# Mutating a minibinder against a cytokinin phosphoribohydrolase

The target is cytokinin riboside 5'-monophosphate phosphoribohydrolase from the Patescibacteria group.

Target sequence: MHKRLTLIHKELSDGFKFISNYDKSVSIFGSARFKENNQHYIQAQALARKLAIGGFTIVTGAGPGIMEAANRGAMEVDPKKSVGLNIILPIPQPENRFVGDYIDFYYFFSRKVMMSFAADAYIYFPGGFGTLDEFFEIITLVQTKKIRKVPIILVGNDYWKPLDKFIKNELILKHGAIREDEAALYTITEKNEEIVRIVEESWDGTLTNEYKGLV

Starting design, a 65-residue minibinder: GRRRRERRRERRERRRERLEKLLEDFLKLLEKRFDDFDDDDDDNDAAFERYARKVWREFLKDFSR

The two are predicted to dock like this:
């Protein structure tokens, strides 16, 4: 019997049905290690609250840190706007108590696929390799037109400027690995007000998307 | 108003239908390719995930051509 094939088929089918219930959404990523008194945690919670008031469902990986902060901000508005795409781990992780609605994944692959289609905008606070992994996954899908052009927002100049310089100097100028206009697929900002404006303008159709995509 | 809400609803429905088709197509490919995967070991979830990821990458590459 093909037990792994049966499970991944079920997870992808169930995951797709789950994310299809939300029509106006934002995913928020960042460090799993920040606590309530950290400035990025506080900012992420306030941002998620503002977006939820604006009618957006907040989608995270259901983990601690920035993901918890985002779910917490959404929960303060409406539990139905706080959503988690959770991974079941052999070793338990700290619980995110602010998820209003969630789905569990056994395979990391299934969760990663669902996260790639789960949102109308993607916001990245400072984080570790998991945050960078998700950022590069989404920007590659937009670059290659697998998903439609959506806001990709990097929060925090000090954290993200070194990566931006690397992209521009090495990927574009030195090696020609991407085109110059492809560094315009993301925006670096410090201000929640700018983030909310970008997300809302994109949803209302005031930002143009010229690329064809799967969705 | 009412026309804007109707257009948004229609757009969301079309997007959902496209995602469903994408998922269906990927799962058919994964099932077709499953015979290439050696599933002798019940504890080999990591190898299966790497295999699924490889098929997914190939699926996306062929689709964009």

Nothing here is measured in a laboratory: the structures are predictions, and each mutation's effect is judged by calculation.

The binder lays two helices against the target. Early in helix 1, its R12 and R15 form salt bridges with target D23 and D120, respectively. Further along, binder L19, L22, L23, F26, L27, L30 and F34 cover a largely hydrophobic surface that includes target L5, L12, F16 and F117. In helix 2, binder D45 pairs with target R4, binder E49 hydrogen-bonds to the target backbone, and binder F48, A52 and W56 add nonpolar packing. Each variant is made from the best design so far, called the template, and compared with it.

1. E49L is strongly disfavored by the calculation. The helix 2 glutamate rests against target Y107 and F108 and hydrogen-bonds to the backbone of F108 and F109. A leucine side chain cannot make those bonds, which may explain the loss, but the variant cannot be placed reliably enough to read its contacts.

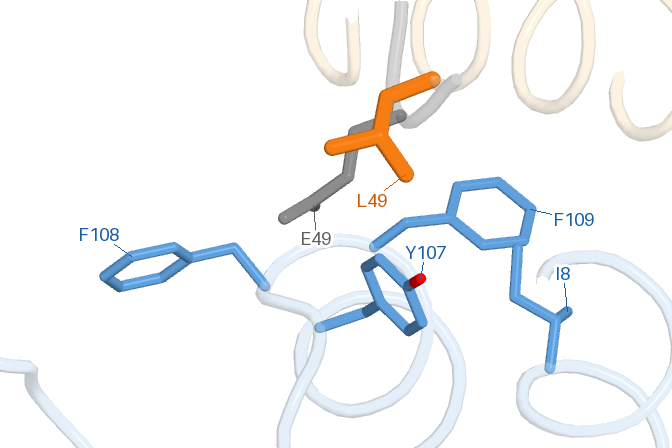
E49L near target I8, Y107, F108 and F109, with the old side chain gray, the new one orange and target residues blue. Each close-up shows one of several predicted models, with close polar atoms joined by dashes; only those that persist from model to model count as bonds in the text.

2. S64D leaves computed binding about the same. In the binder's C-terminal tail, a hydrogen bond to target K146 becomes a salt bridge, and binder R8 gains another with target D23. Exposed charge pairs compete with water, which may be why they add so little. The template keeps its serine.

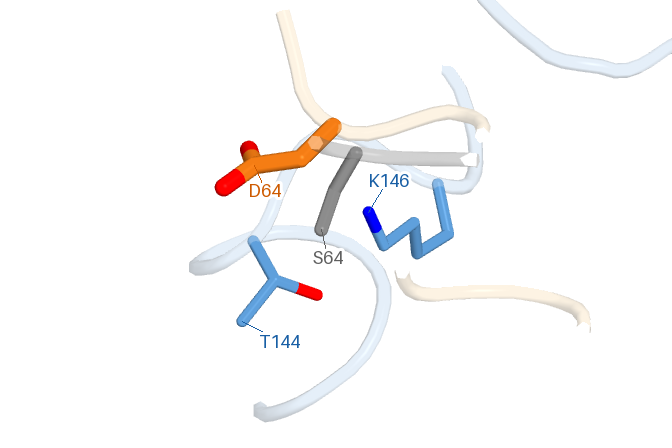
S64D beside target T144 and K146.

3. L27P is computed to be roughly neutral. The helix 1 leucine touches target H9 and L12, while proline retains only H9, adding a backbone hydrogen bond to it. The binder shifts, and its R11 reaches target W203. Proline usually strains a helix, so the new contacts may be offsetting a cost. The mutation is not kept.

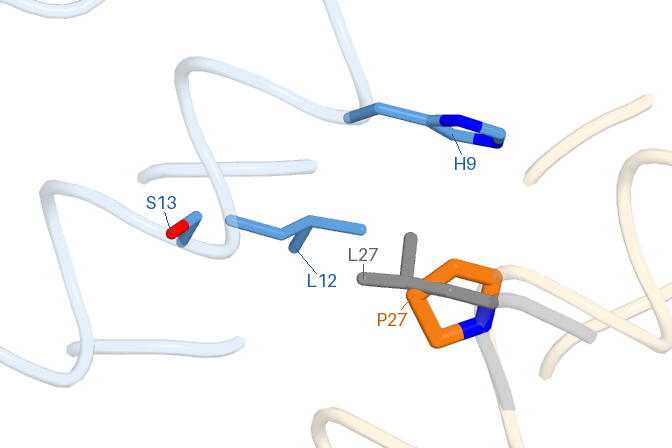
L27P with target H9, L12 and S13.

4. S64E makes no appreciable difference to the modelled interface. The hydrogen bond to target K146 disappears, and glutamate only grazes target T144. Together with S64D, this suggests that little depends on this tail position, and serine stays.

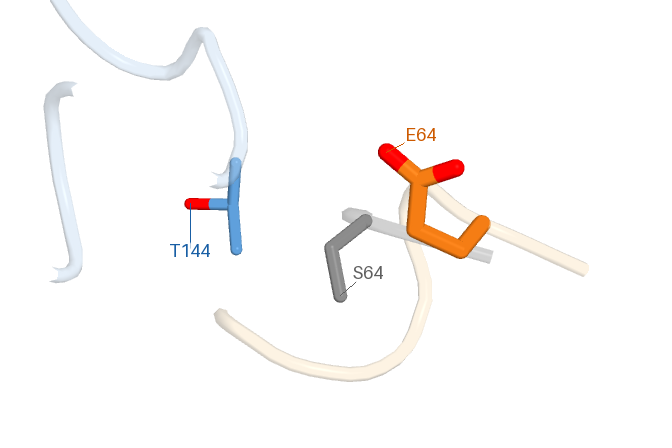
S64E near target T144, with the old binder overlaid on the new pose.

5. With R18E, computed binding holds level. This helix 1 position gives up its packing and hydrogen bond with target L214 for a salt bridge to target R148, while binder R11 and R15 pick up hydrogen bonds. The exchange appears to be an even one, and the template is unchanged.

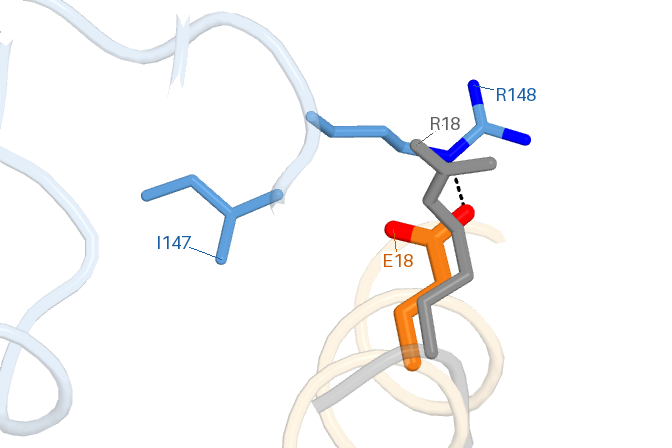
R18E by target I147 and R148, with the old binder superimposed on the new pose.

6. The L22Y variant is expected to be a weaker binder. Leucine in helix 1 sits against target F117, whereas tyrosine loses that contact and merely brushes target L214. The larger, more polar ring probably fits poorly in the leucine's space, and it is set aside.

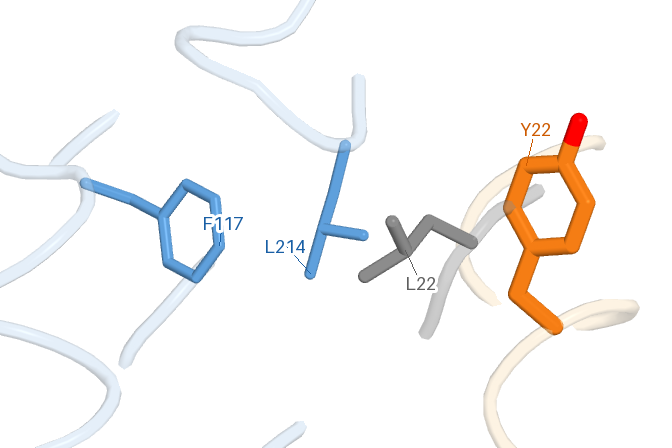
L22Y with target F117 and L214.

7. With R15Y, the modelled interface improves. The helix 1 arginine pairs with target D120 but also lies near the positive charge of target R148. Tyrosine instead packs against target V215, and binder R16 gains a salt bridge to target D23. Relief from repulsion and the new contacts plausibly outweigh the lost charge pair. This variant becomes the template.

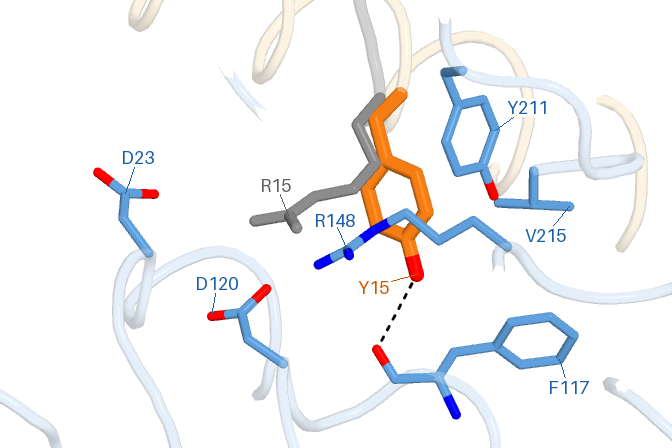
R15Y among target D23, F117, D120, R148, Y211 and V215.

8. D42Q is neither favored nor disfavored by the calculation. In the new template, this aspartate in the loop between the helices scarcely reaches target R4. The variant makes a backbone hydrogen bond to that residue, an apparently minor addition, and is not carried forward.

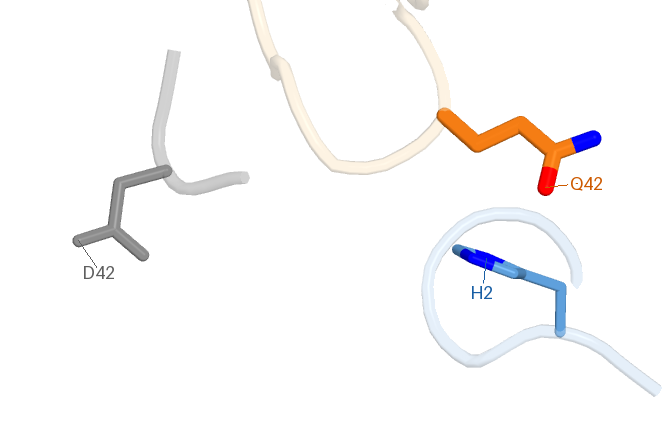
D42Q near target H2, with the old binder laid over the new pose.

9. F48M has little effect on computed binding. From helix 2, methionine contacts target R4, L5, I8 and Y107, just as phenylalanine does. A flexible nonpolar chain seems able to stand in for the ring, though with no gain the template retains F48.

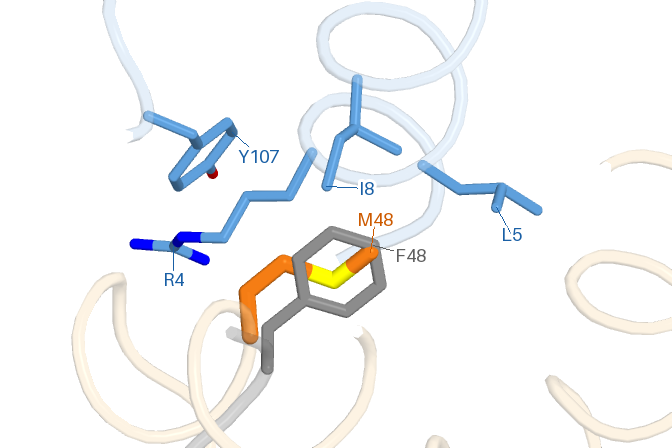
F48M against target R4, L5, I8 and Y107.

10. The R12Y variant is expected to bind about as well as the template. The helix 1 salt bridge to target D23 is lost, while tyrosine lies against target D23, D120, R148 and W203 and hydrogen-bonds to D120. Binder R8 also leaves target W203. Gains and losses may cancel, and arginine stays.

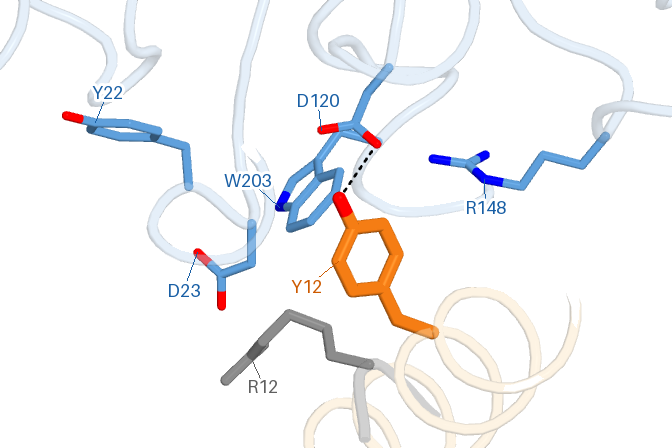
R12Y amid target Y22, D23, D120, R148 and W203.

11. R18I comes out neutral in the calculation. The binder's arginine now only skims target L214 and V215, and isoleucine settles against both. Since neither this packing nor the earlier glutamate's salt bridge helps, position 18 looks permissive. It is left as it is.

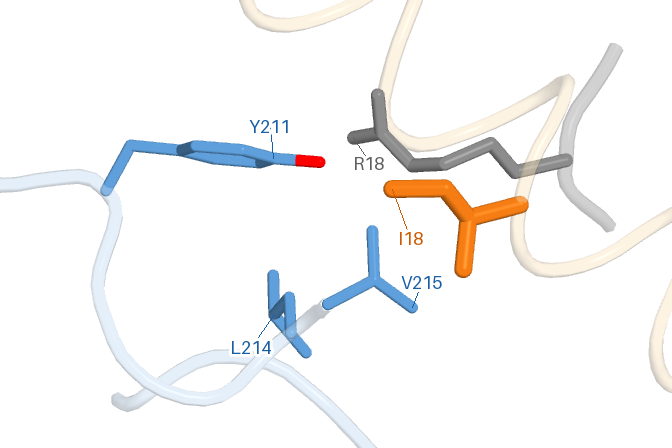
R18I beside target Y211, L214 and V215.

12. L23I leaves the modelled interface about as good as before. The helix 1 side chain stays on target F16 and trades target M114 for F117. Either isomer seems to suit this hydrophobic patch, and the template keeps leucine.

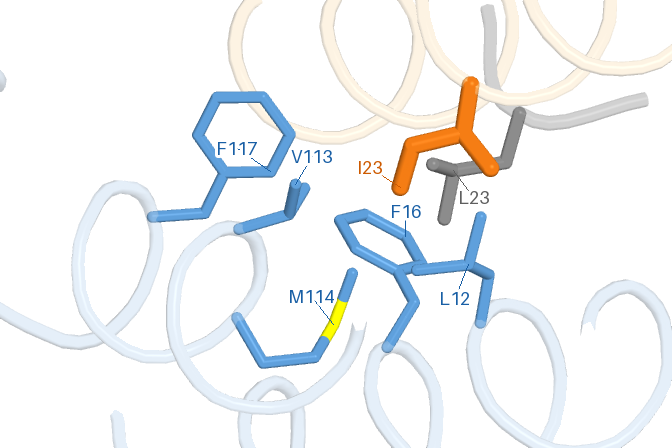
L23I with target L12, F16, V113, M114 and F117.

13. Computed binding goes down with L27K. Lysine holds target H9 but loses L12, and the binder shifts, its R8 and R12 no longer packing against target W203 and D23. Proline also loses L12 and moves the binder, yet without penalty, so the likelier cause is a long, charged side chain beside a hydrophobic surface. Leucine remains.

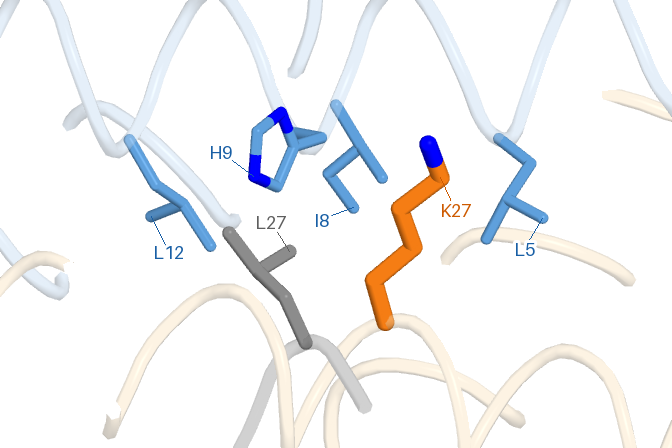
L27K near target L5, I8, H9 and L12.

14. With L30N, the modelled interface deteriorates sharply. Leucine, late in helix 1, covers target L5 and I8, while asparagine finds no lasting contact. The binder moves, and its R16 loses bonds to target S20 and D23. A small polar amide apparently cannot replace this hydrophobic anchor, and the variant is dropped.

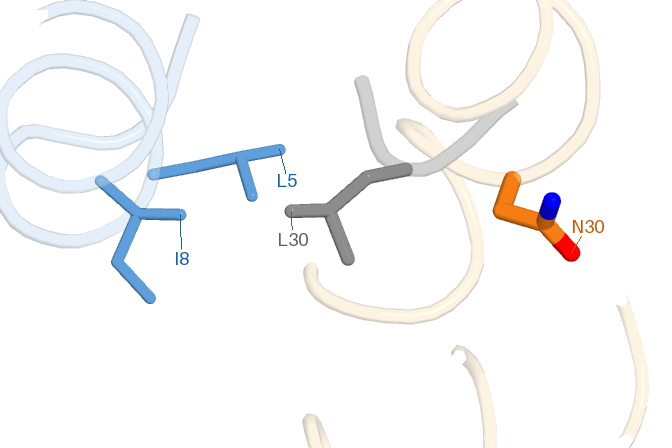
L30N with target L5 and I8.

15. E49I is computed to be unfavorable. Isoleucine touches target Y107 and F109 but lacks glutamate's hydrogen bonds to the target backbone. Binder D45 also loses its hydrogen bond to target Y107, and binder A52 its contact with target F109. As with leucine, nonpolar bulk seems a poor substitute for those backbone bonds, so E49 stays.

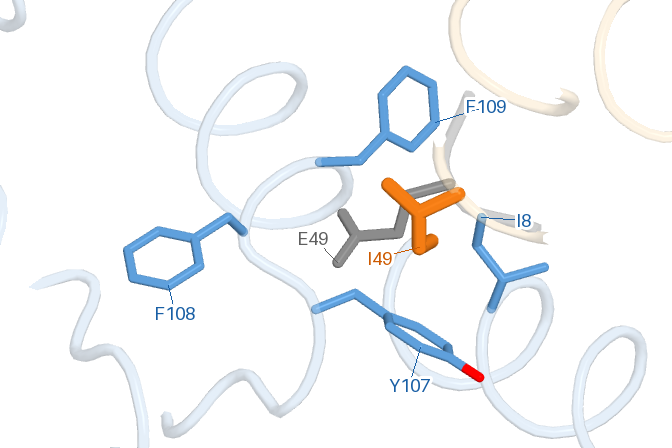
E49I beside target I8, Y107, F108 and F109.

16. L30W is disfavored by the calculation. Tryptophan keeps target L5 but not I8, and the hydrogen bond from binder D45 to target Y107 breaks. The penalty is smaller than with asparagine, suggesting that hydrophobicity preserves part of the contact while shape matters too. Leucine is retained.

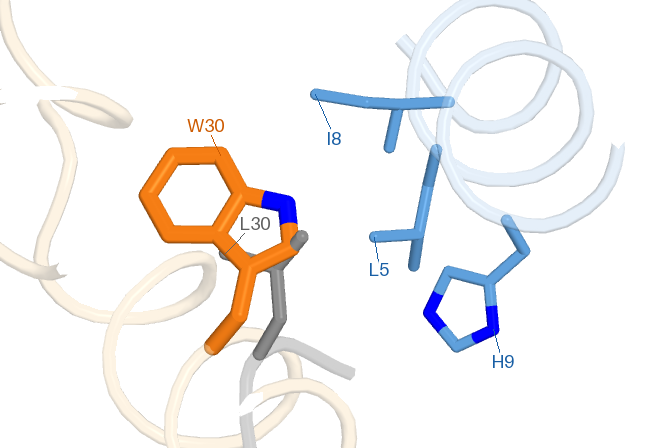
L30W near target L5, I8 and H9.

17. Computed binding goes up with W56Y. The helix 2 tryptophan contacts target F109, V113 and F117, and tyrosine keeps F109 and V113. A smaller ring may seat more easily, but the contacts alone do not explain the gain. This variant becomes the template.

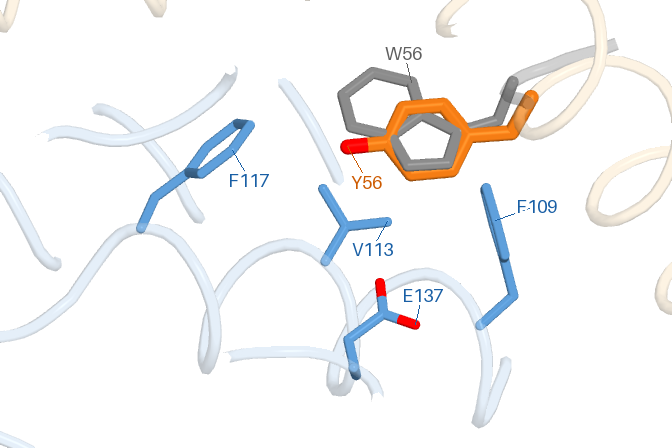
W56Y with target F109, V113, F117 and E137.

18. R65F leaves computed binding essentially unchanged. The binder's terminal arginine has no stable partner, whereas phenylalanine leans on target K146. Binder D39 and F63 also gain hydrogen bonds, to target H2 and K146 respectively. These loop contacts may be too mobile to matter, and the mutation is not adopted.

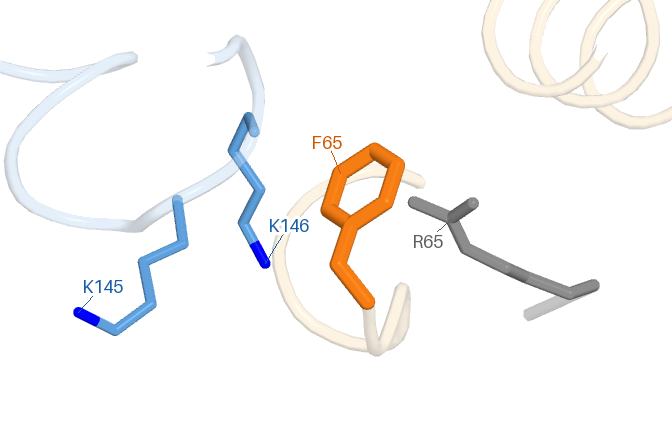
R65F by target K145 and K146, with the old binder overlaid on the new pose.

The best design carries R15Y and W56Y and is expected to be a much stronger binder than the starting design.

Final sequence: GRRRRERRRERRERYRERLEKLLEDFLKLLEKRFDDFDDDDDDNDAAFERYARKVYREFLKDFSR

Its interface is predicted with confidence. In this model, binder Y15 lies against target I147 and R148 rather than V215, and hydrogen-bonds to the R148 backbone.

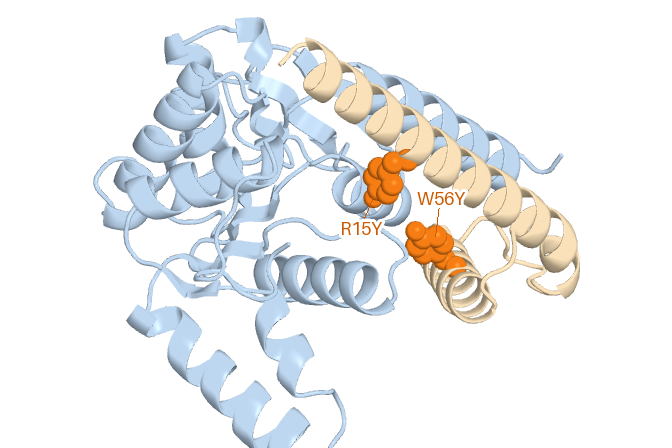
The final complex, with the target pale blue, the binder pale orange and the R15Y and W56Y side chains as orange spheres.

The predictions favor a binder that covers the target's hydrophobic surface at L5, I8, L12, F16 and F117 with aliphatic side chains of moderate size. Leucine is preferred over the alternatives tried at binder positions 22 and 30, and it also suits position 27. Position 23 accepts isoleucine, and position 48 methionine. The polar contact with the clearest support is binder E49, bonded to the backbone of target F108 and F109. Tyrosine is favored over arginine at binder position 15, near target R148, and over tryptophan at position 56, against target F109 and V113.

In the binder, the calculations argue against bulky rings at 22 or 30, a polar amide at 30, lysine at 27 and aliphatic replacements at 49. The substitutions tried at positions 12, 18, 42, 64 and 65 hardly move computed binding, even when they add a salt bridge, a hydrogen bond or new packing.